Side-chain swaps in a minibinder against RecX

A loop tryptophan stands out in the site on the target, regulatory protein RecX, alongside a helical patch of leucine, valine and alanine. The binder is a 63-residue minibinder. All structures and effects on binding here are a computer model's estimates, and none has been measured.

Target sequence: MRTKTPSEAAALVDARGIEPGPVDEADAGADSGSRARRRRGEATPAQRALALLVRREHSRPELQRKLIARGVSDDAAEAAVATMVEAGWQDDARFAASLARARVMAGYGPIRIEAELGTHGLGADVVAGALQSIEEDGDADWPARALDLLERRFDAGVLAGDVASRRKAGDFLIRRGFGAEVMRNAIRRFCGR

Starting binder: QNYRPLTREEKEEIIIEIVYMLRQGFDPLQIAAKISAKHPVSPGTLLELLRKGVRIDEARRRQ

Here is the predicted structure of the unmutated complex.
Amino acid sequence: MRTKTPSEAAALVDARGIEPGPVDEADAGADSGSRARRRRGEATPAQRALALLVRREHSRPELQRKLIARGVSDDAAEAAVATMVEAGWQDDARFAASLARARVMAGYGPIRIEAELGTHGLGADVVAGALQSIEEDGDADWPARALDLLERRFDAGVLAGDVASRRKAGDFLIRRGFGAEVMRNAIRRFCGR
Amino acid sequence: QNYRPLTREEKEEIIIEIVYMLRQGFDPLQIAAKISAKHPVSPGTLLELLRKGVRIDEARRRQ
């Protein structure tokens, strides 16, 4: 699907019933527009969709589910999401990169990230692209990240002297989504220092 | 597509415009239309600037 320019996207959204602010009422008083919005009741599905995207990136199915959960009919939610996709404001690749980055910064490894992205129904190319973006930013040194996690959570002397403690540390790294080889090497480095 | 990387100063100027429009009662959809008509900003960059503008506007309302 081709992304339209921001100008074309904005015009397309306007055609979907979003009205620009009143021109001749700009000087009417501070609360004129606010009272009108309150009296009309609710934002349109498109306004609601963009408000969600303004808070953070969303996958296409996540955005649709949130609109429906907020009382938007199935058909209206689908149309609003399609409009966001056509406008380039919803983008699964951008979502995937954003989620991957957030998880890396929270201390998760690539296996957990791939699994979480998979729950959004994202294709393999999109998932691979998200991990590639982490690599291009210089943040995909998984061995170093696993070692940093051990330094934050464990005592090297304790792990060096206690097999049960090493097992707990390994299980922790596996749950965080690091591979077994990365996990074993990180524990070895942490303890052998 | 006529997008180009924006300088920090250009982004700050757009964020100020966004905050001003938020205070005038425009919703983000109306603001997106106005900003994209004036600036060579990609959809992703526009959304980033909208997020920053909304956060600033919310912070000012709390005082």

At the start, binder D27, P28, L29 and A32 meet target A46, Q47, L50 and W89. The binder's third helix reaches from target G88 across L53 and V54 to E57. Each trial alters the current lead, initially this design.

Is the binder predicted to bind better with Q to E at position 1 and A to S at position 37?

Prediction: No, about the same. Position 1, in a loop, has no lasting target contact in either form, and position 37, in the second helix, loses only a faint touch on target S7. Neither swap is kept.

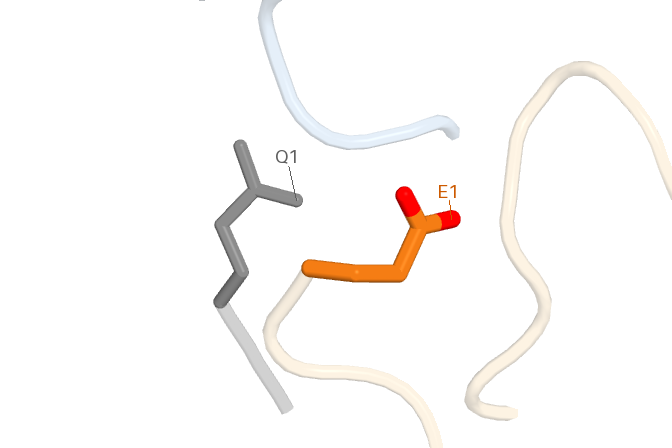
Q to E at position 1, with no target residue near enough to draw; close-ups show old side chains gray, new ones orange and target residues blue. These views use one predicted model apiece and draw its polar contacts as dashes; only those that persist from model to model count as bonds in the text.

Is binding increased, decreased or unchanged by Q to S at position 1 and D to N at position 27?

Prediction: Decreased. Position 1 stays out of contact. Binder N27, in a loop, still rests against target Q47 but lacks the aspartate's hydrogen bond, and the binder shifts. The paired swaps leave the cause uncertain, and both are dropped.

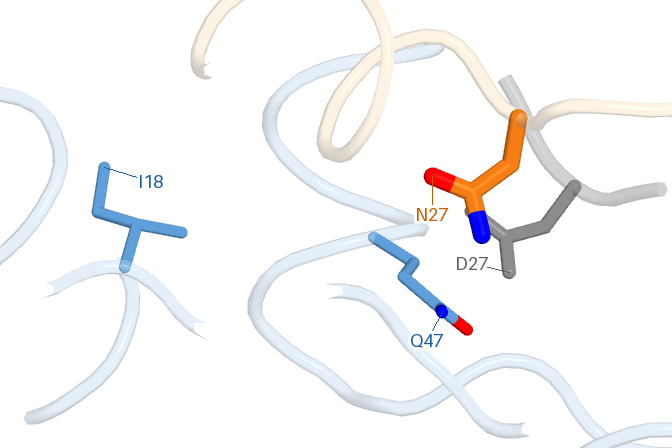
D to N at position 27, with target I18 and Q47.

How does predicted affinity change with P to L at position 28?

Prediction: It rises. In the second helix, proline touches only target L50, whereas leucine also reaches A51 and V54, probably covering this nonpolar patch more fully. As the binder shifts, its L46 meets target W89 and its R51 loses a salt bridge to target E57. This variant becomes the current lead.

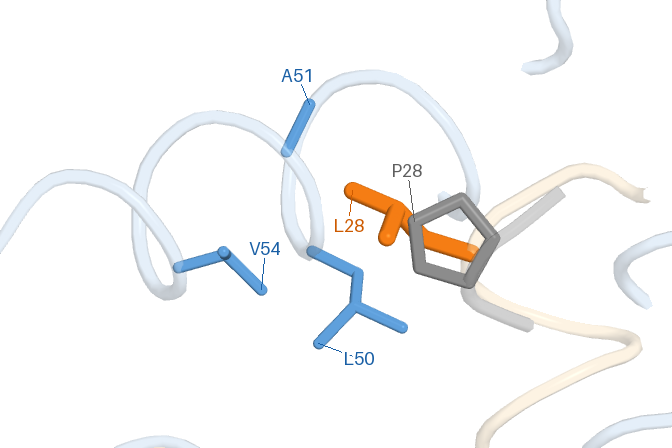
P to L at position 28, with target L50, A51 and V54.

What happens to recognition of the target with D to N at position 27 and L to S at position 29?

Prediction: Recognition suffers badly. Binder L29, in the second helix, nestles among target V13, A46, Q47, L50 and W89, but small, polar serine only grazes L50. Binder N27 again lacks the hydrogen bond to target Q47. Lost packing plausibly contributes, though the swaps are not separated, and neither stays.

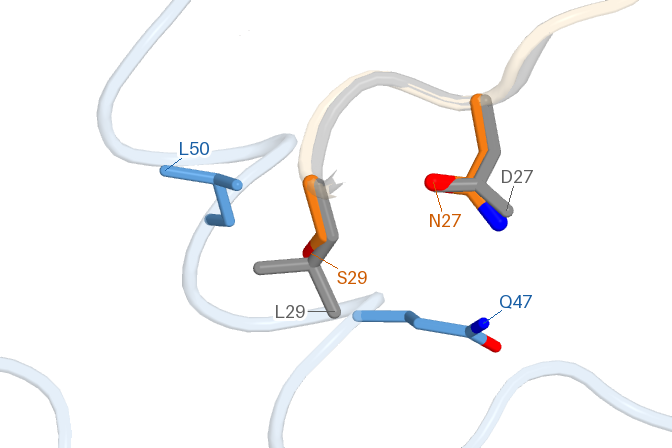
L to S at position 29 and D to N at position 27, with target Q47 and L50.

Does binding go down after L to R at position 29 and R to K at position 51?

Prediction: Yes, steeply. In the current lead, L29 fills a largely nonpolar spot, and R51, in the third helix, hydrogen-bonds to the backbone of target L53 and V54. The variant cannot be placed reliably, so its contacts are unknown. Burying a charge at 29 or shortening the reach at 51 could each be costly. Both swaps are discarded.

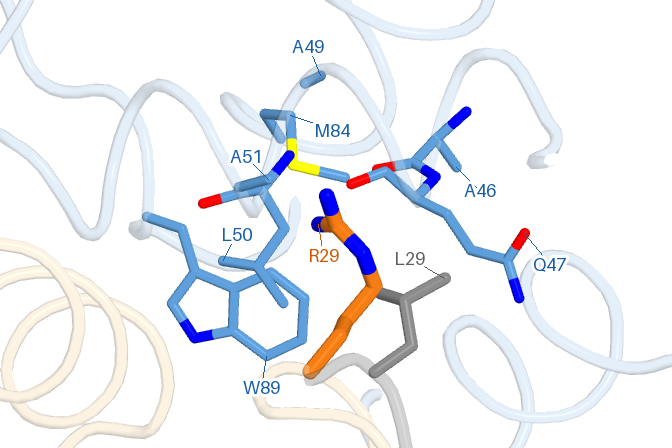
L to R at position 29, overlaid on the earlier pose, with target residues including A46, Q47, L50 and W89.

What affinity change is expected from L to Q at position 29?

Prediction: A large decrease. Glutamine keeps only target L50 from leucine's set of partners, and the binder sits differently. Since the two side chains are similar in size, this lone swap suggests that the spot needs nonpolar character. Leucine stays.

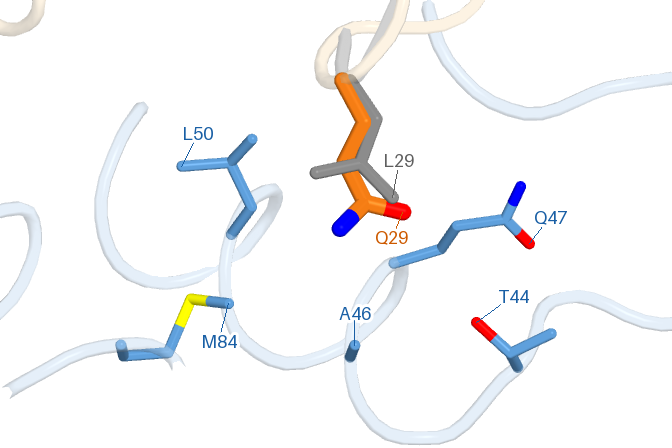
L to Q at position 29, with target T44, A46, Q47, L50 and M84.

Is the binder predicted to bind better with P to E at position 43?

Prediction: No, far worse. Proline, early in the third helix, lies against target G88, while glutamate meets W89 instead. Binder L46 loses target W89 and binder L47 loses target L53, although the salt bridge to target E57 returns. A flexible, charged residue may seat this helix poorly, and proline is retained.

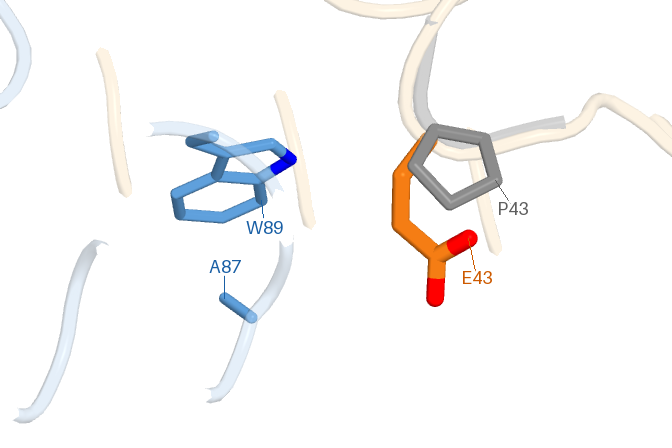
P to E at position 43, with target A87 and W89.

Is binding increased, decreased or unchanged by P to F at position 43?

Prediction: Greatly decreased. Phenylalanine keeps target G88 and adds K4, T5, P6, A9 and W89, but binder L29 loses target A46 and W89, and binder L47 loses target L53. The bulky ring seems to gain its contacts at the expense of central packing. The swap is dropped.

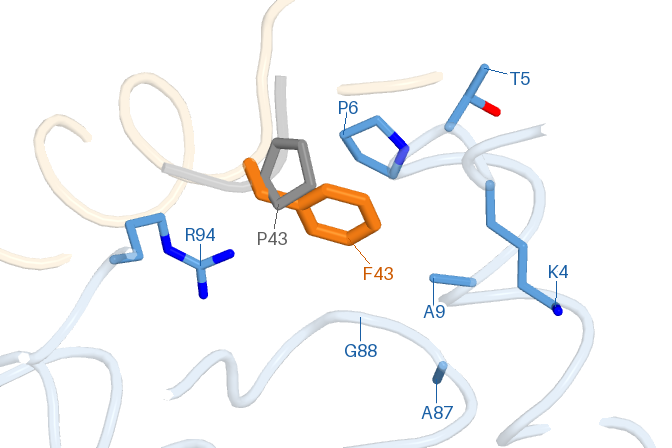
P to F at position 43, with target residues including K4, T5, P6, A9 and G88.

How does predicted affinity change with G to Y at position 44?

Prediction: It holds steady. Glycine, in the third helix, only brushes target R94, while tyrosine lies against it, and binder R51 regains its salt bridge to target E57. The contacts do not explain why no benefit follows. The current lead stands.

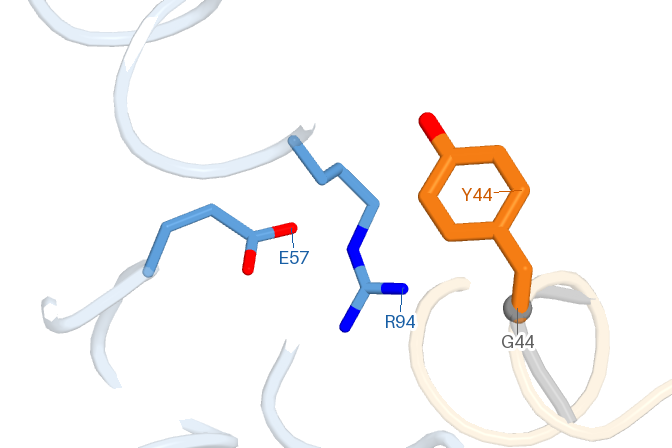
G to Y at position 44, with target E57 and R94.

How is recognition affected by A to L at position 32 and R to Q at position 51?

Prediction: It suffers greatly. In the second helix, L32 adds target L50 to alanine's contact with target W89, but binder L29 and L47 both lose that tryptophan. Binder Q51 keeps the hydrogen bond to the backbone of target L53 and loses the one to V54. Crowding, the missing bond or both may be responsible, and neither swap is kept.

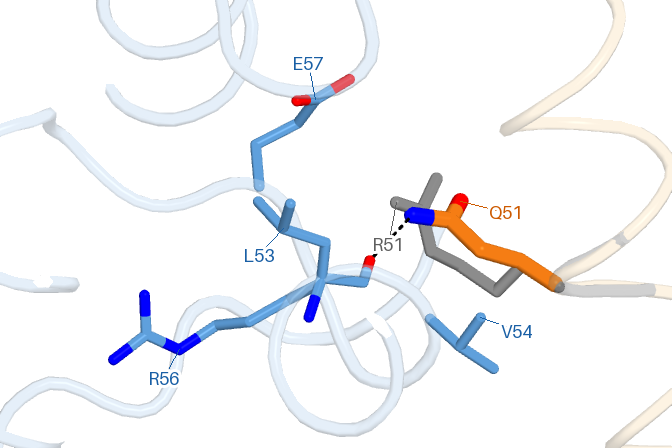
R to Q at position 51, with target L53, V54, R56 and E57.

Does binding go down after S to D at position 42 and L to K at position 50?

Prediction: Yes, sharply. Loop position 42 makes no stable target contact either way. In the third helix, binder K50 touches target V54 as leucine does, while binder L29 loses target W89. A charge beside valine may be unfavorable, but an effect of the aspartate cannot be excluded. The current lead is unchanged.

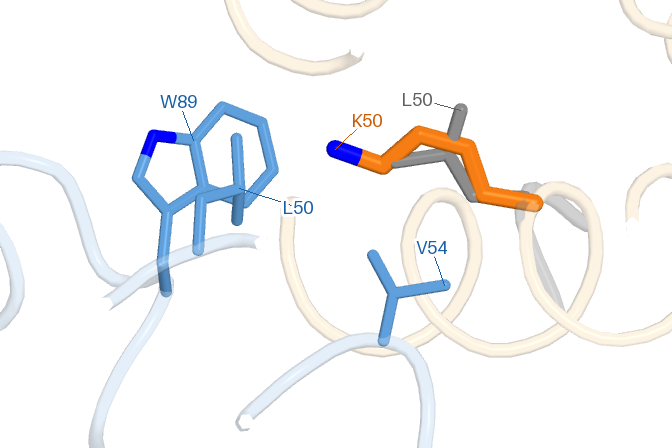
L to K at binder position 50, with target L50, V54 and W89.

What affinity change is expected from L to F at position 47 and R to M at position 51?

Prediction: A large decrease. In the third helix, F47 keeps target L53, V54 and W89 and adds target L50, but binder L46 and L50 lose target W89 and V54, respectively. Methionine still touches target V54 but cannot donate arginine's hydrogen bonds to the backbone. Either swap could be the cause, and both are set aside.

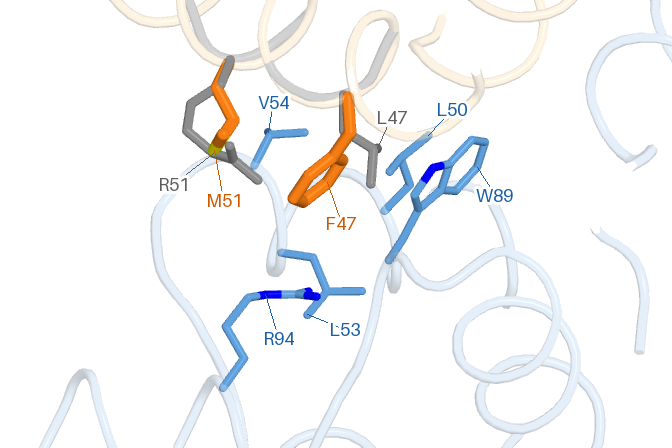
L to F at position 47 and R to M at position 51, with target L50, L53, V54, W89 and R94.

Is the binder predicted to bind better with G to E at position 25 and D to N at position 27?

Prediction: No, about the same. Loop position 25 has no persistent target contact before or after, and N27 trades the hydrogen bond to target Q47 for simple packing. That bond thus appears dispensable in this setting. Neither swap is carried forward.

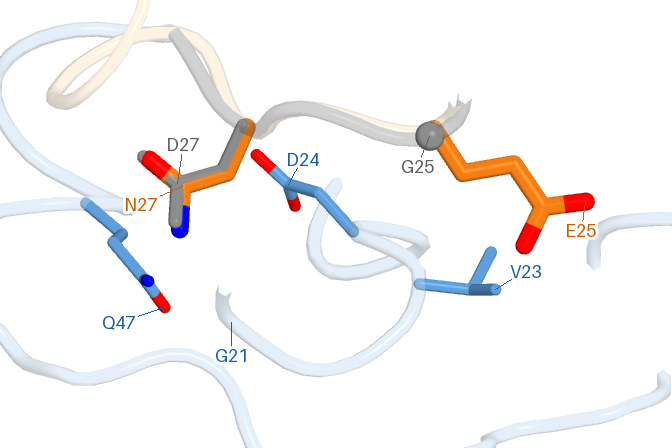
D to N at position 27 and G to E at position 25, with target G21, V23, D24 and Q47.

Is binding increased, decreased or unchanged by L to M at binder position 50?

Prediction: Increased. Both side chains rest on target V54, and as the binder shifts, its L47 loses target L53. The contacts offer no clear explanation, though flexible, uncharged methionine may fit the valine more comfortably. M50 joins L28 in the current lead.

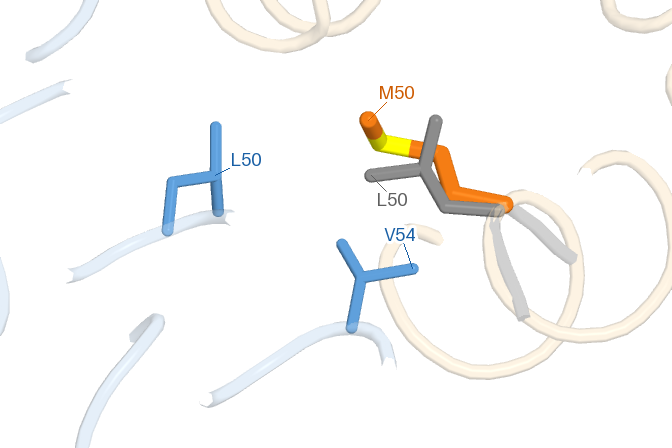
L to M at binder position 50, with target L50 and V54.

How does predicted affinity change with L to Y at position 28 and S to Q at position 36?

Prediction: It rises. Tyrosine covers target L50, A51 and V54, as leucine does. Position 36, in the second helix, leaves target P6 and S7 for W89. Binder P43 also gains W89, and binder L47 gains target L53 and V54, while other contacts with target P6 and V13 disappear. The pair may settle the binder more squarely on the nonpolar patch, though neither earns the credit alone. Both enter the current lead.

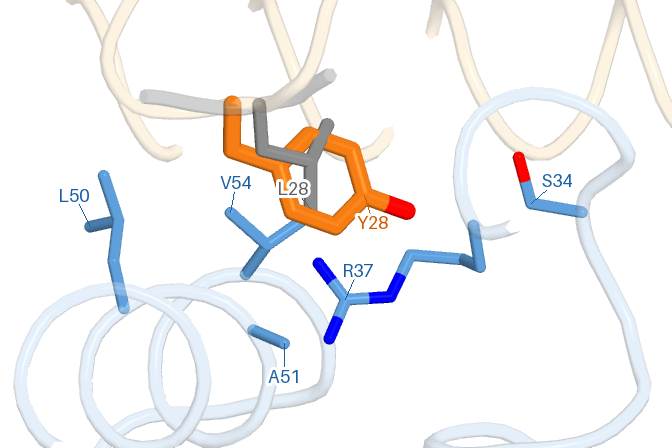
L to Y at position 28, with target S34, R37, L50, A51 and V54.

What happens to recognition with I to L at position 15?

Prediction: It looks essentially the same. The binder shifts, but neither residue at this first-helix position holds a contact with the target, which probably explains the level result. Isoleucine stays.

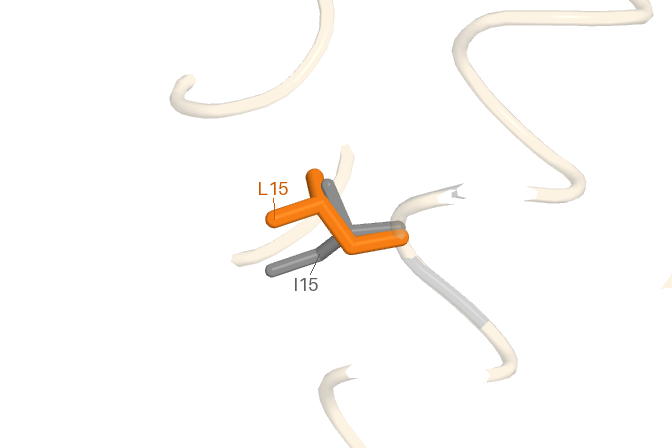
I to L at position 15, with no target residue near enough to draw.

The best design overall carries Y28, Q36 and M50. It is predicted to bind far better than the start, and its interface is modelled with confidence.

Final binder: QNYRPLTREEKEEIIIEIVYMLRQGFDYLQIAAKIQAKHPVSPGTLLELMRKGVRIDEARRRQ

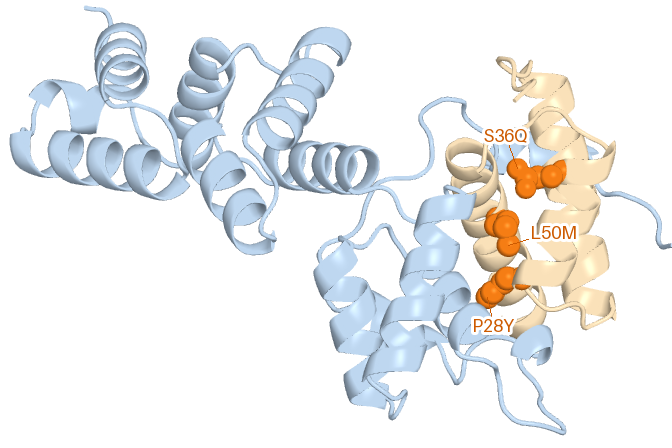
The whole final complex, with the target pale blue, the binder pale orange and side chains that differ from the start as orange spheres.

The predictions favor a binder that covers target L50, A51, L53, V54 and W89 with well-fitted, mostly nonpolar side chains. In the binder's second helix, that means leucine or tyrosine at 28 and leucine at 29, with A32 and Q36 against the target's tryptophan in the best design. In the third helix, they favor proline at 43 and methionine at 50. The best design also keeps L46 and L47 for packing and R51 for hydrogen bonds to the target backbone, although 46 is never varied and 47 and 51 change only in paired swaps.

The predictions disfavor polar or charged residues at binder position 29 and glutamate or phenylalanine at 43. Less certainly, they argue against lysine at 50, extra bulk at 32 or 47, and replacing R51. Added contacts at the rim appear to be worth little if they disturb the central packing.